The target was glutathione peroxidase: MAIHEHDCRTHRGEPFNLQALKGQVLLIVNVASRCGYTPQLRELERLYGRYRDRGFTVLAFPCNQFARQAPESALDFCAMSSSQYGVTFPIMQKVKVNGSQAHPLFKELKQHAPGVLGTTLIKWNFTKFLVGRDGRVIRRFAPGEGRDVLALALEEALDET

The starting antibody Fv, numbered sequentially along its heavy and light chains, was: VH: QVQLQQSGPRLVRPSQTLSLTCAISGDSVSSDTATWSWIRQSPSRGLEWLGRTYPYYPGINDYAVSVKSRITVNPDTSRNQFTLQLNSVTPEDTALYYCARQSGGEIPSAFAYWGQGTLVTVSS VL: QSALTQPASVSGSPGQSITISCTGTSSDVGYDDDVTWYQQHPDKAPKVLLYYVDERASGVSSRFSGSKSGNTASLTISGLQAEDQADYHCSSALNAYHEVFGGGTKLTVL

A model of the two together, with the target as the first chain:
């Protein structure tokens, strides 16, 4: 299925053109503001800065489904992430990632890169999905997986034509 | 295994402060994957969520509108516990008080772990 | 703060199906799919049955199912058994920051 066909919105509610990202490697992440893992926003910005010129984008979707750790609006999340963590990659609309009302993008990601024991449920904030240049969902990363593991997988995805 | 153990007085006089403690074992109050709440239960009101603390962000708590002028919830990382302080109590505050963990993992956003409950009577 | 509205009591016979409603507003039940159902036996803390409207907690029988339409969520228990006799509570996120519970429903199995 085509990851790029989903209707996504920016943190301002404006249509986001996913089709324009064909040919880029994507890291799609559900994020939070009140989580022990929230400092990963800075680590994601470092990855974005390092790889953006090689065709890499991070898409961060605020999600309040995990212990109410992202209660603010997407606008306020974007302001916080920019001012506190220097984020320059796109902050997207708030979404649900689990349940029948989950955003269609996350339903597709979960199907093609299921978690441990074949479950699709996203289990916490800062779960990451790596998508290749052709739109193929490569794999899922748990929030606690090391930065070196992610960077290695990203390098491999970037090297594919 | 996560366990929540409550302690505190069972009788409090009107106008005084109700103070309860929830000690945590099998997890840290600073867990990356949890927030900590107080919930009370009475025959007339059922279950009533009172407030939540976010241990990584001291001073950022969410409180129910009905009690926000009187409630404080504080984490204590050195003792691995969190507390409830409810000021200026009245007989309407008589209830069974629970502490609870709201966490991720298999049951996101639900209160999967509860203390044993403390019945607090507010009476002269 | 307004509690979510549940019937005070429901009864059924073994083997029957029953449904418990939980009605709120557009700020809670109607806002998103963050509705949880709890079972509570006497002198016990509540136990999660369903979360996010219709997802069963680990170890919960498929006899328990959930749904939502507009501002009303429903818990359905099929094939009633004696041990299903308990109090049932719904809860929802309120305005993304808060939690609200229903008033509770006592289920009697006749």
């Amino acid at each position: 299925m085509a990851i790029h066909e989903h209707d996504c919105r920016t943190h301002r509610g404006e249509p986001f053109n996913l089709q324009a990202l064909k040919g880029q490697v994507l890291l799609i992440v559900n994020v939070a503001s009140r989580c022990g893992y929230t400092p990963q926003l800075r680590e994601l910005e470092r990855l974005y800065g390092r790889y953006r010129d090689r065709g890499f984008t991070v898409l961060a979707f605020p999600c309040n489904q995990f212990a109410r750790q992202a209660p603010e609006s997407a606008l306020d999340f974007c302001a916080m992430s920019s001012s506190q963590y220097g984020v320059t990659f796109p902050i997207m609309q708030k979404v649900k990632v689990n349940g029948s009302q989950a955003h269609p993008l996350f339903k597709e990601l979960k199907q093609h890169a299921p978690g441990v024991l074949g479950t699709t449920l996203i289990k916490w904030n800062f779960t990451k999905f790596l998508v290749g240049r052709d739109g193929r969902v490569i794999r899922r990363f748990a929030p606690g997986e090391g930065r070196d593991v992610l960077a290695l997988a990203l390098e491999e995805a970037l090297d594919e034509t | 295994q996560v366990q929540l153990q409550q302690s505190g007085p069972r009788l409090v006089r009107p106008s005084q402060t109700l103070s309860l403690t929830c000690a945590i074992s099998g997890d840290s109050v600073s867990s990356d994957t949890a927030t900590w709440s107080w919930i009370r239960q009475s025959p007339s009101r059922g279950l009533e969520w009172l407030g939540r603390t976010y241990p990584y962000y001291p001073g950022i708590n969410d409180y129910a509108v009905s009690v926000k002028s009187r409630i404080t919830v504080n984490p204590d990382t050195s003792r691995n516990q969190f507390t409830l302080q409810l000021n200026s109590v009245t007989p309407e505050d008589t209830a069974l008080y629970y502490c609870a963990r709201q966490s991720g993992g298999e049951i996101p956003s639900a209160f999967a772990y509860w203390g044993q409950g403390t019945l607090v009577t507010v009476s002269s | 703060q307004s509690a979510l509205t549940q019937p005070a009591s429901v009864s059924g016979s073994p083997g029957q199906s029953i449904t418990i409603s939980c009605t709120g507003t557009s700020s809670d039940v109607g806002y998103d799919d963050d509705v949880t159902w709890y079972q509570q036996h006497p002198d016990k803390a509540p136990k999660v049955l369903l979360y996010y409207v219709d997802e069963r907690a680990s170890g919960v029988s498929s006899r328990f199912s959930g749904s939502k339409s507009g501002n009303t969520a429903s818990l359905t228990i099929s094939g009633l058994q004696a041990e299903d006799q308990a109090d049932y509570h719904c809860s929802s996120a309120l305005n993304a920051y808060h939690e609200v519970f229903g008033g509770g429903t006592k289920l009697t199995v006749l």

Every structure and binding outcome here is a computational prediction, not a measured result.

We began with light Y97L, which ranked far worse than the starting design, our first reference. Light Tyr97, in CDR-L3, had rested against target Pro71, and with leucine the model could no longer place the antibody reliably. Aromatic rings stack well on proline, so the missing flat face may have been the problem.

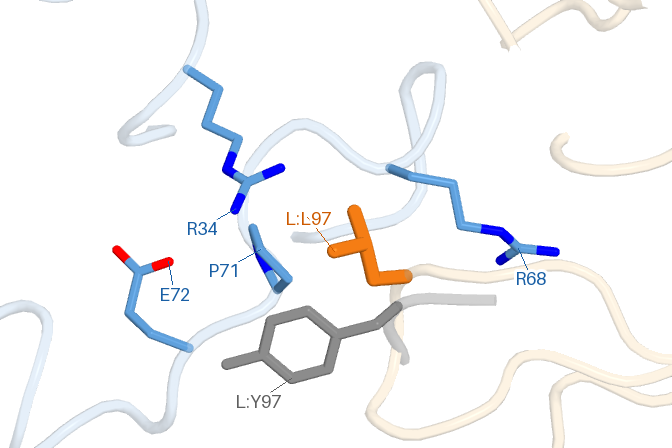
Light Y97L is shown with the old side chain in gray, the new one in orange, and target Arg34, Arg68, Pro71 and Glu72 in blue. Each close-up shows one of several predicted models, with close polar atoms joined by dashes; the discussion ignores those that don't recur across predictions.

Round two combined heavy Y57F with light D33R/D34S, and the model judged it less likely to bind. Heavy Phe57, in CDR-H2, still lay against target Arg34 but lost the hydrogen bonds to the backbone of target Ser33 and Cys35. In CDR-L1, light Arg33 gave up a hydrogen bond to target Gln101, and light Ser34 a salt bridge to target Arg68. Removing acids near a basic surface plausibly hurt, though no single change could be blamed.

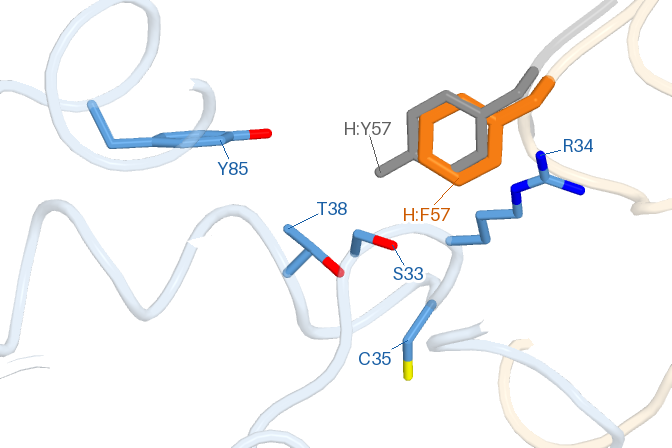
Heavy Y57F appears with target Ser33, Arg34 and Cys35.

Next came heavy Y57L, which was predicted to be tolerated, leaving the reference in place. Leucine also kept the contact with target Arg34 and dropped both hydrogen bonds. Those bonds therefore seemed dispensable, which cast suspicion on the light-chain changes of the previous round.

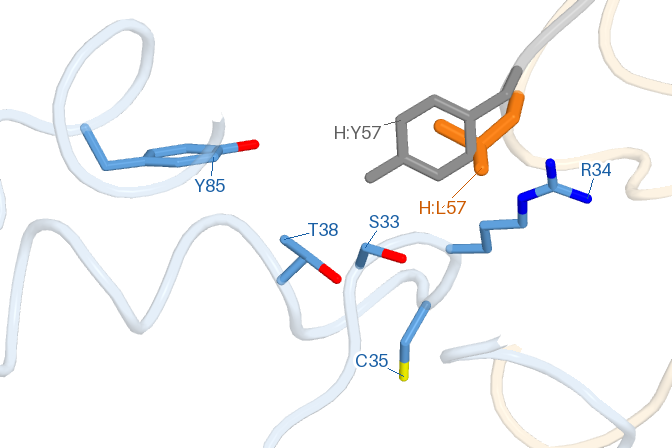
Heavy Y57L is drawn beside target Ser33, Arg34 and Cys35.

Heavy T33A/S103M with light Y51R ranked worse. Heavy Ala33, in CDR-H1, only grazed target Trp124, where threonine had sat closely. The longer side chains offered nothing in return: heavy Met103 hardly reached target Ala67, and light Arg51 lost a faint contact with target Leu121. The backbone hydrogen bond between heavy Gly105 and target Lys123 went too, but these effects could not be separated.

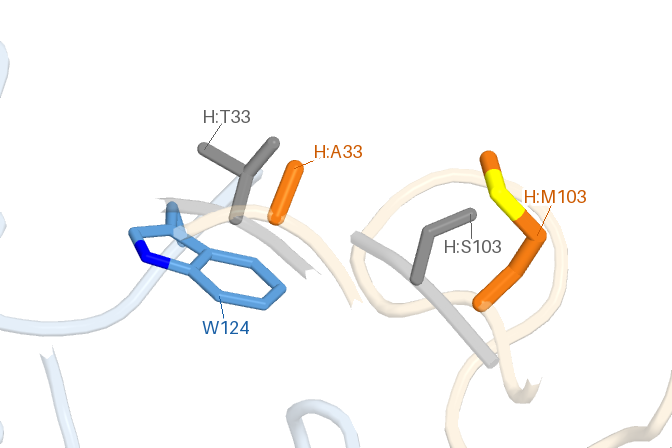
Heavy T33A/S103M is shown with target Trp124.

With light A96Y, binding became far less likely, by the model. Light Ala96 in CDR-L3 had nestled against target Pro71 while its backbone hydrogen-bonded to target Asn64. Tyrosine yielded no dependable complex, perhaps because its ring needed more room than that close approach allowed.

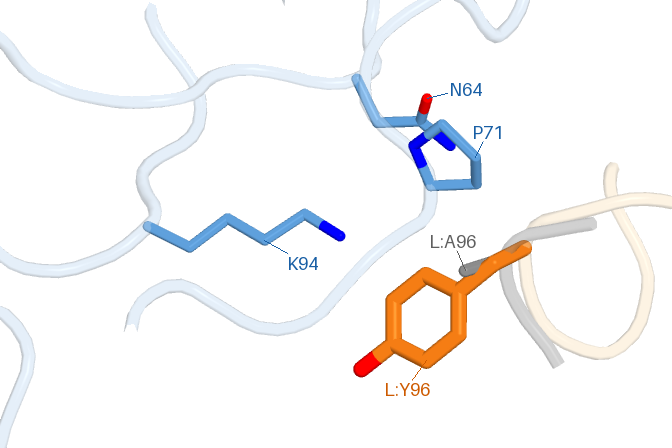
Light A96Y appears among target Asn64, Pro71 and Lys94.

Round six, heavy G105L, ranked about level with the reference and was not kept. This CDR-H3 position traded its backbone hydrogen bond with target Lys123 for packing against target Trp124. Either the two were of similar worth, or neither mattered much.

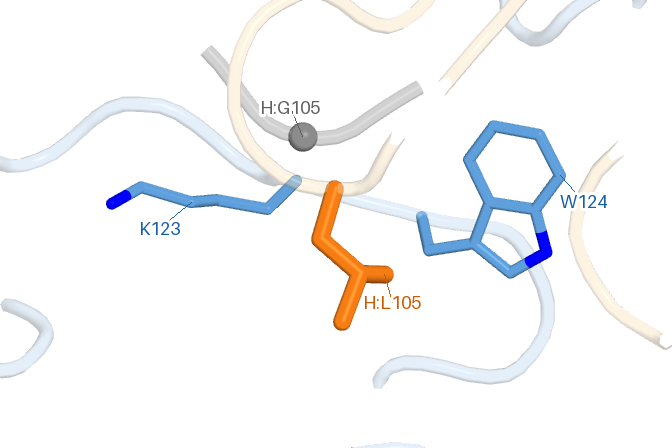
Heavy G105L is drawn with target Lys123 and Trp124.

Light A93R was predicted to be severely damaging. The alanine, in CDR-L3, had just brushed target Arg68, and the variant had no convincing docked arrangement. A long, positive side chain beside another arginine could have brought both crowding and repulsion.

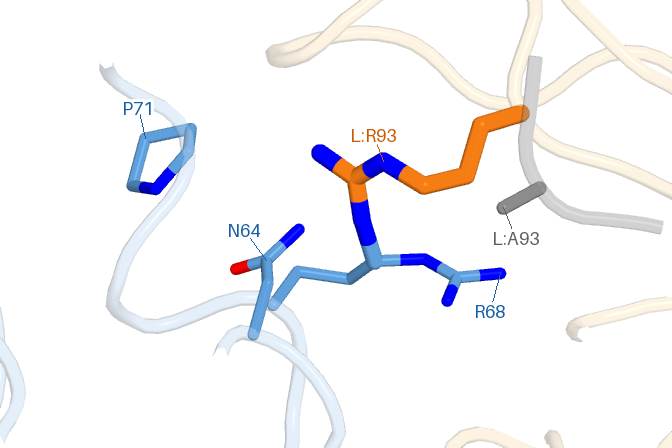
Light A93R is shown near target Asn64, Arg68 and Pro71.

In round eight, heavy R52A/G104N with light Y52H ranked far worse. Heavy Arg52 had lain against target Arg68 despite their like charges, heavy Gly104 had skimmed target Lys123 and Trp124, and light Tyr52 in CDR-L2 had covered target Gln65, Asn98 and Gly99. Lost packing or a less flexible CDR-H3 might have been responsible, but the new complex was too uncertain to tell.

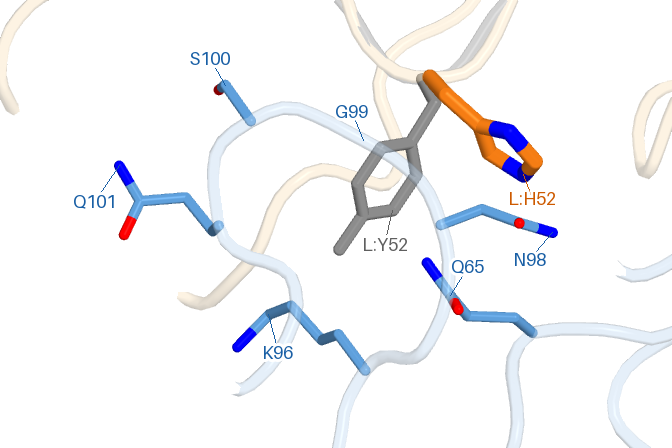
Light Y52H, with the variant laid onto the earlier design's pose, appears beside target Gln65, Asn98 and Gly99.

Then came heavy T33D/S109G with light D32E, and the model found binding much less likely, with no trustworthy placement. Heavy Ser109 in CDR-H3 had hydrogen-bonded to target Arg68 and the backbone of target Gln65, and glycine had no hydroxyl to offer. The other changes put a charge where heavy Thr33 had met target Trp124 and lengthened the acid beside target Lys96. Any of them could have contributed.

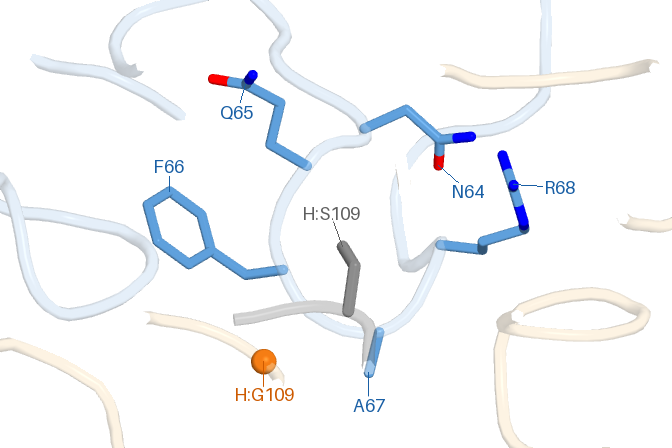
Heavy S109G is drawn with target Gln65, Phe66, Ala67 and Arg68.

Light Y97W ranked far below the reference. As with leucine, a complex with tyrosine resting on target Pro71 gave way to one the model could not settle. An aromatic ring alone was evidently insufficient, which suggested that tyrosine's particular size or its hydroxyl mattered.

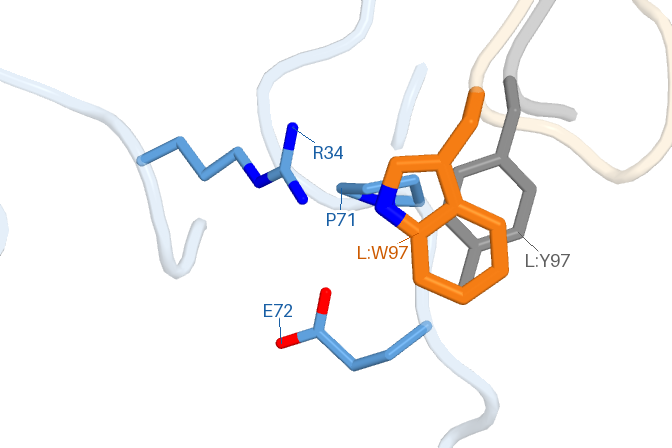
Light Y97W is shown with target Arg34, Pro71 and Glu72.

Round eleven, light V53D, was predicted to be strongly advantageous and became the reference. The valine, in CDR-L2, had made no lasting target contact, and aspartate only skimmed target Ser100. The larger differences lay in neighbouring CDR-L1. Light Asp33 gained a salt bridge to target Lys96, light Asp32 exchanged packing on that lysine for a backbone hydrogen bond, and light Asp34 hydrogen-bonded to target Gln65. Meanwhile, light Asp33 stopped packing against target Gln101, and heavy Ser109 lost its bond to target Arg68. The benefit was probably indirect, with the added acid favoring a better arrangement around the lysine.

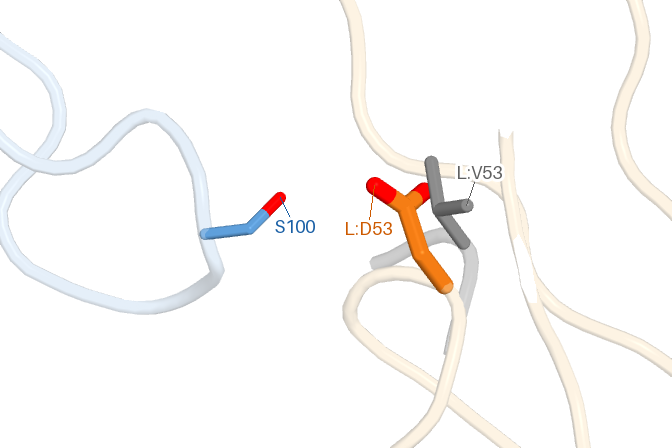
Light V53D appears beside target Ser100.

On that background, heavy G105E left the ranking essentially unchanged and was set aside. The backbone bond to target Lys123 disappeared, and glutamate found no steady partner. New contacts from heavy Tyr57 to target Cys35 and from heavy Ser103 to target Trp124 may have compensated.

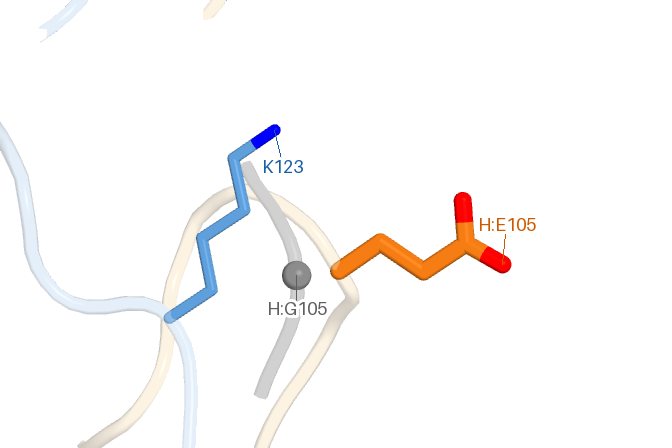
Heavy G105E is drawn with target Lys123.

Light D34S, now tried alone, ranked far worse. In the reference, this aspartate had hydrogen-bonded to target Gln65 and formed a salt bridge with target Lys96, whereas serine merely brushed target Arg68. Light Asp32 and Asp33 lost their polar bonds to the lysine as well, so light Asp34 seemed to anchor the whole acidic cluster.

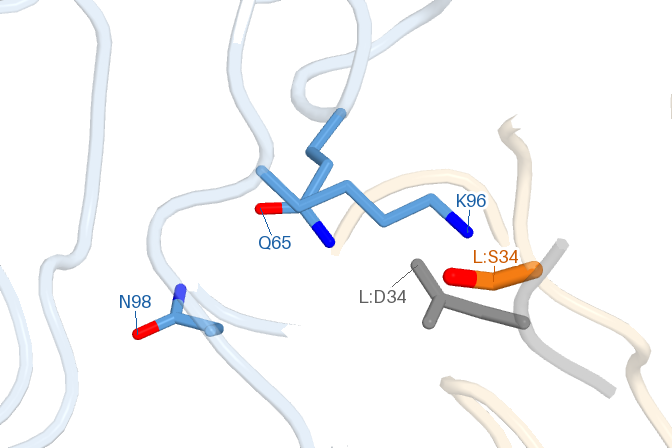
Light D34S is shown among target Gln65, Lys96 and Asn98.

Heavy Y56Q made the design more likely to bind, by the model, and joined light V53D in the reference. Glutamine sat against target Gly36 just as tyrosine had. Around it, heavy Asp32 gained contact with the same glycine, and heavy Tyr57 gained packing on target Cys35 and a hydrogen bond to its backbone. A slimmer, more flexible side chain may have let CDR-H2 and its neighbour settle closer to this target loop.

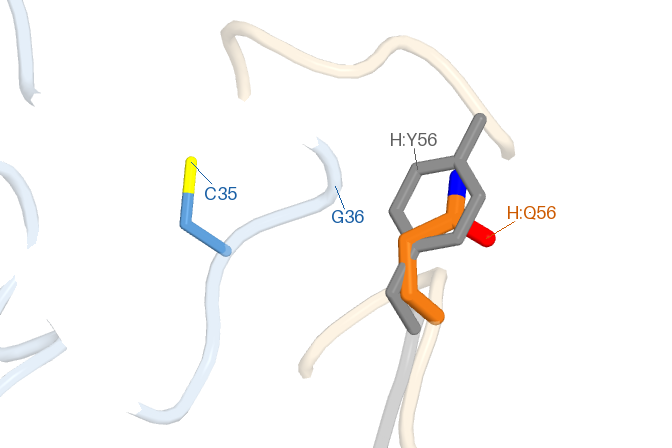
Heavy Y56Q appears with target Cys35 and Gly36.

In round fifteen, light A96D was predicted to be damaging. Aspartate preserved the contacts with target Asn64 and Pro71 and even added a salt bridge to target Lys94. Farther away, hydrogen bonds formed to target Ala67, while heavy Asp32 lost packing on target Gly36 and Tyr37, and heavy Thr35 on target Gln69. These mixed contacts did not clearly explain the result, though both replacements of this alanine fitted a preference for something small.

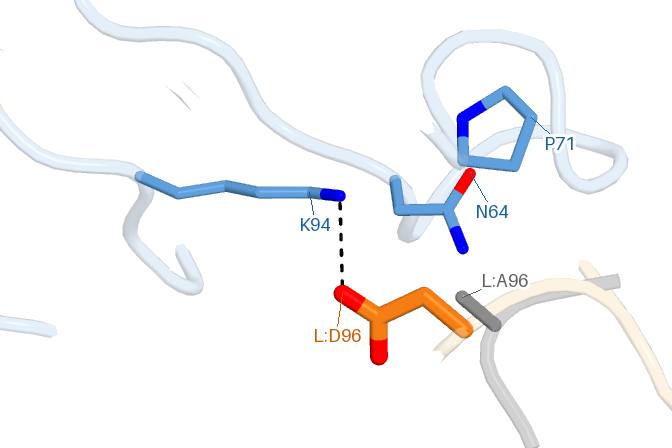
Light A96D is drawn with target Asn64, Pro71 and Lys94.

Heavy S103P ranked worse than the reference. Proline pressed against target Trp124, which serine had only grazed, but heavy Gly105 lost its bond to target Lys123, and light Asp33 a salt bridge to target Arg68. Since the first of those had been lost harmlessly before, proline's restriction of the CDR-H3 backbone was perhaps the greater cost.

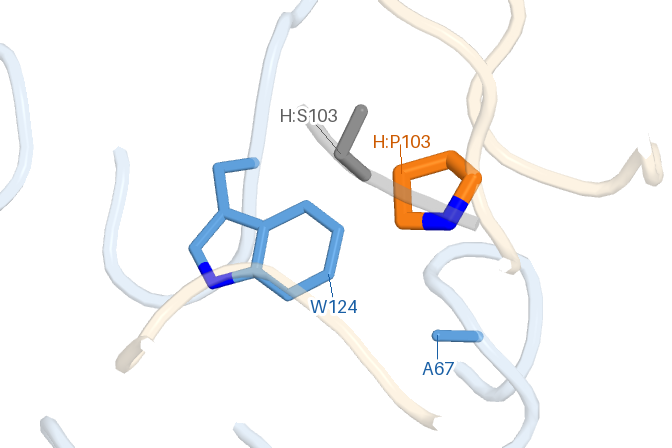
Heavy S103P is shown beside target Ala67 and Trp124.

Heavy D32K/S103G/G105E was predicted to be advantageous, and all three changes entered the reference. Heavy Lys32, in CDR-H1, kept the contacts with target Gly36, Tyr37 and Trp124 and added a hydrogen bond from its backbone to target Gln69. Heavy Gly103 touched the target only lightly, while heavy Glu105 lay against target Lys123 in place of the backbone bond. Heavy Thr35 and Pro108 both gained hydrogen bonds to the backbone of target Ala67, and that proline moved its packing from target Leu121 to Trp124. Heavy Thr35 let go of target Gln69, and light Asp33 lost its bridge to target Arg68. Glycine may have freed CDR-H3 to reseat itself, but the gain could be credited only to the combination.

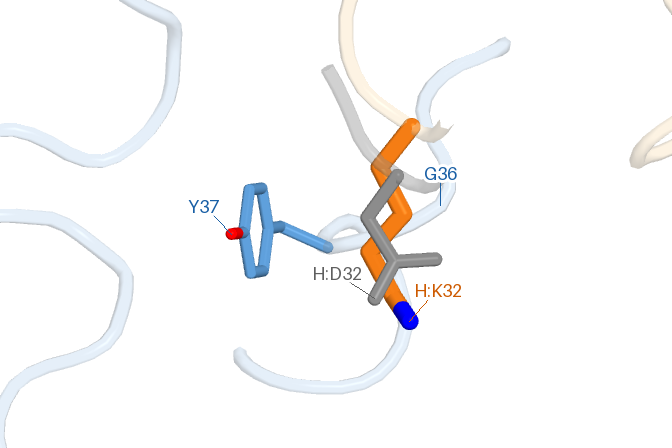
Heavy D32K appears with target Gly36 and Tyr37.

That design, carrying heavy D32K/Y56Q/S103G/G105E and light V53D, was the best overall. It ranked far better than the start, and its interface was modelled with confidence.

Its sequence was: VH: QVQLQQSGPRLVRPSQTLSLTCAISGDSVSSKTATWSWIRQSPSRGLEWLGRTYPQYPGINDYAVSVKSRITVNPDTSRNQFTLQLNSVTPEDTALYYCARQGGEEIPSAFAYWGQGTLVTVSS VL: QSALTQPASVSGSPGQSITISCTGTSSDVGYDDDVTWYQQHPDKAPKVLLYYDDERASGVSSRFSGSKSGNTASLTISGLQAEDQADYHCSSALNAYHEVFGGGTKLTVL

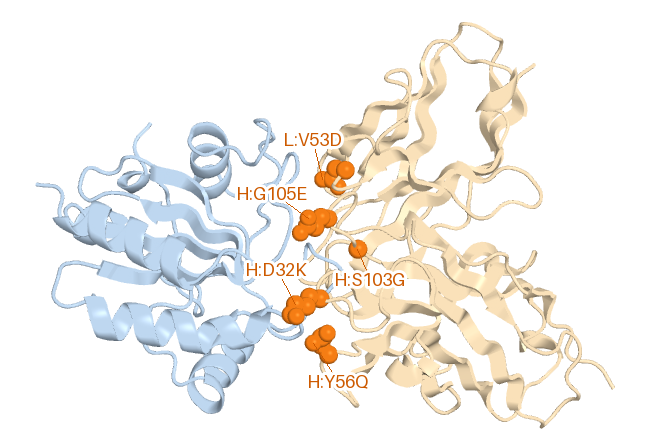
The whole final complex is shown with the target in pale blue, the binder in pale orange, and the side chains that differ from the start as orange spheres.

So what did this target want from a binder? Most clearly, the predictions favored an acidic light-chain surface facing target Lys96 and Arg68. Light Asp34 appeared central, accompanied by light Asp32, Asp33 and Glu99, with light Asp53 helping from the edge. Against target Pro71 they favored tyrosine at light 97 and a small alanine at light 96, with another alanine at light 93 beside target Arg68. Light Tyr52 covered the region around target Gln65, though it was never changed alone.

On the heavy chain, the predictions preferred glutamine to tyrosine at position 56, accepted tyrosine or leucine at 57 against target Arg34, and were permissive at 105. Lysine at 32 and glycine at 103 were favored in combination with glutamate at 105. Heavy Thr33, Thr35 and Pro108 held the patch formed by target Ala67 and Trp124, while heavy Tyr54, Ile60 and Asp62, all untested, surrounded target Arg34.

The predictions argued against enlarging the CDR-L3 alanines, replacing light Tyr97, removing the charge of light Asp34, or putting proline at heavy 103. An added salt bridge or closer packing at one position did not ensure a better ranking, and each improvement came with new contacts elsewhere in the interface.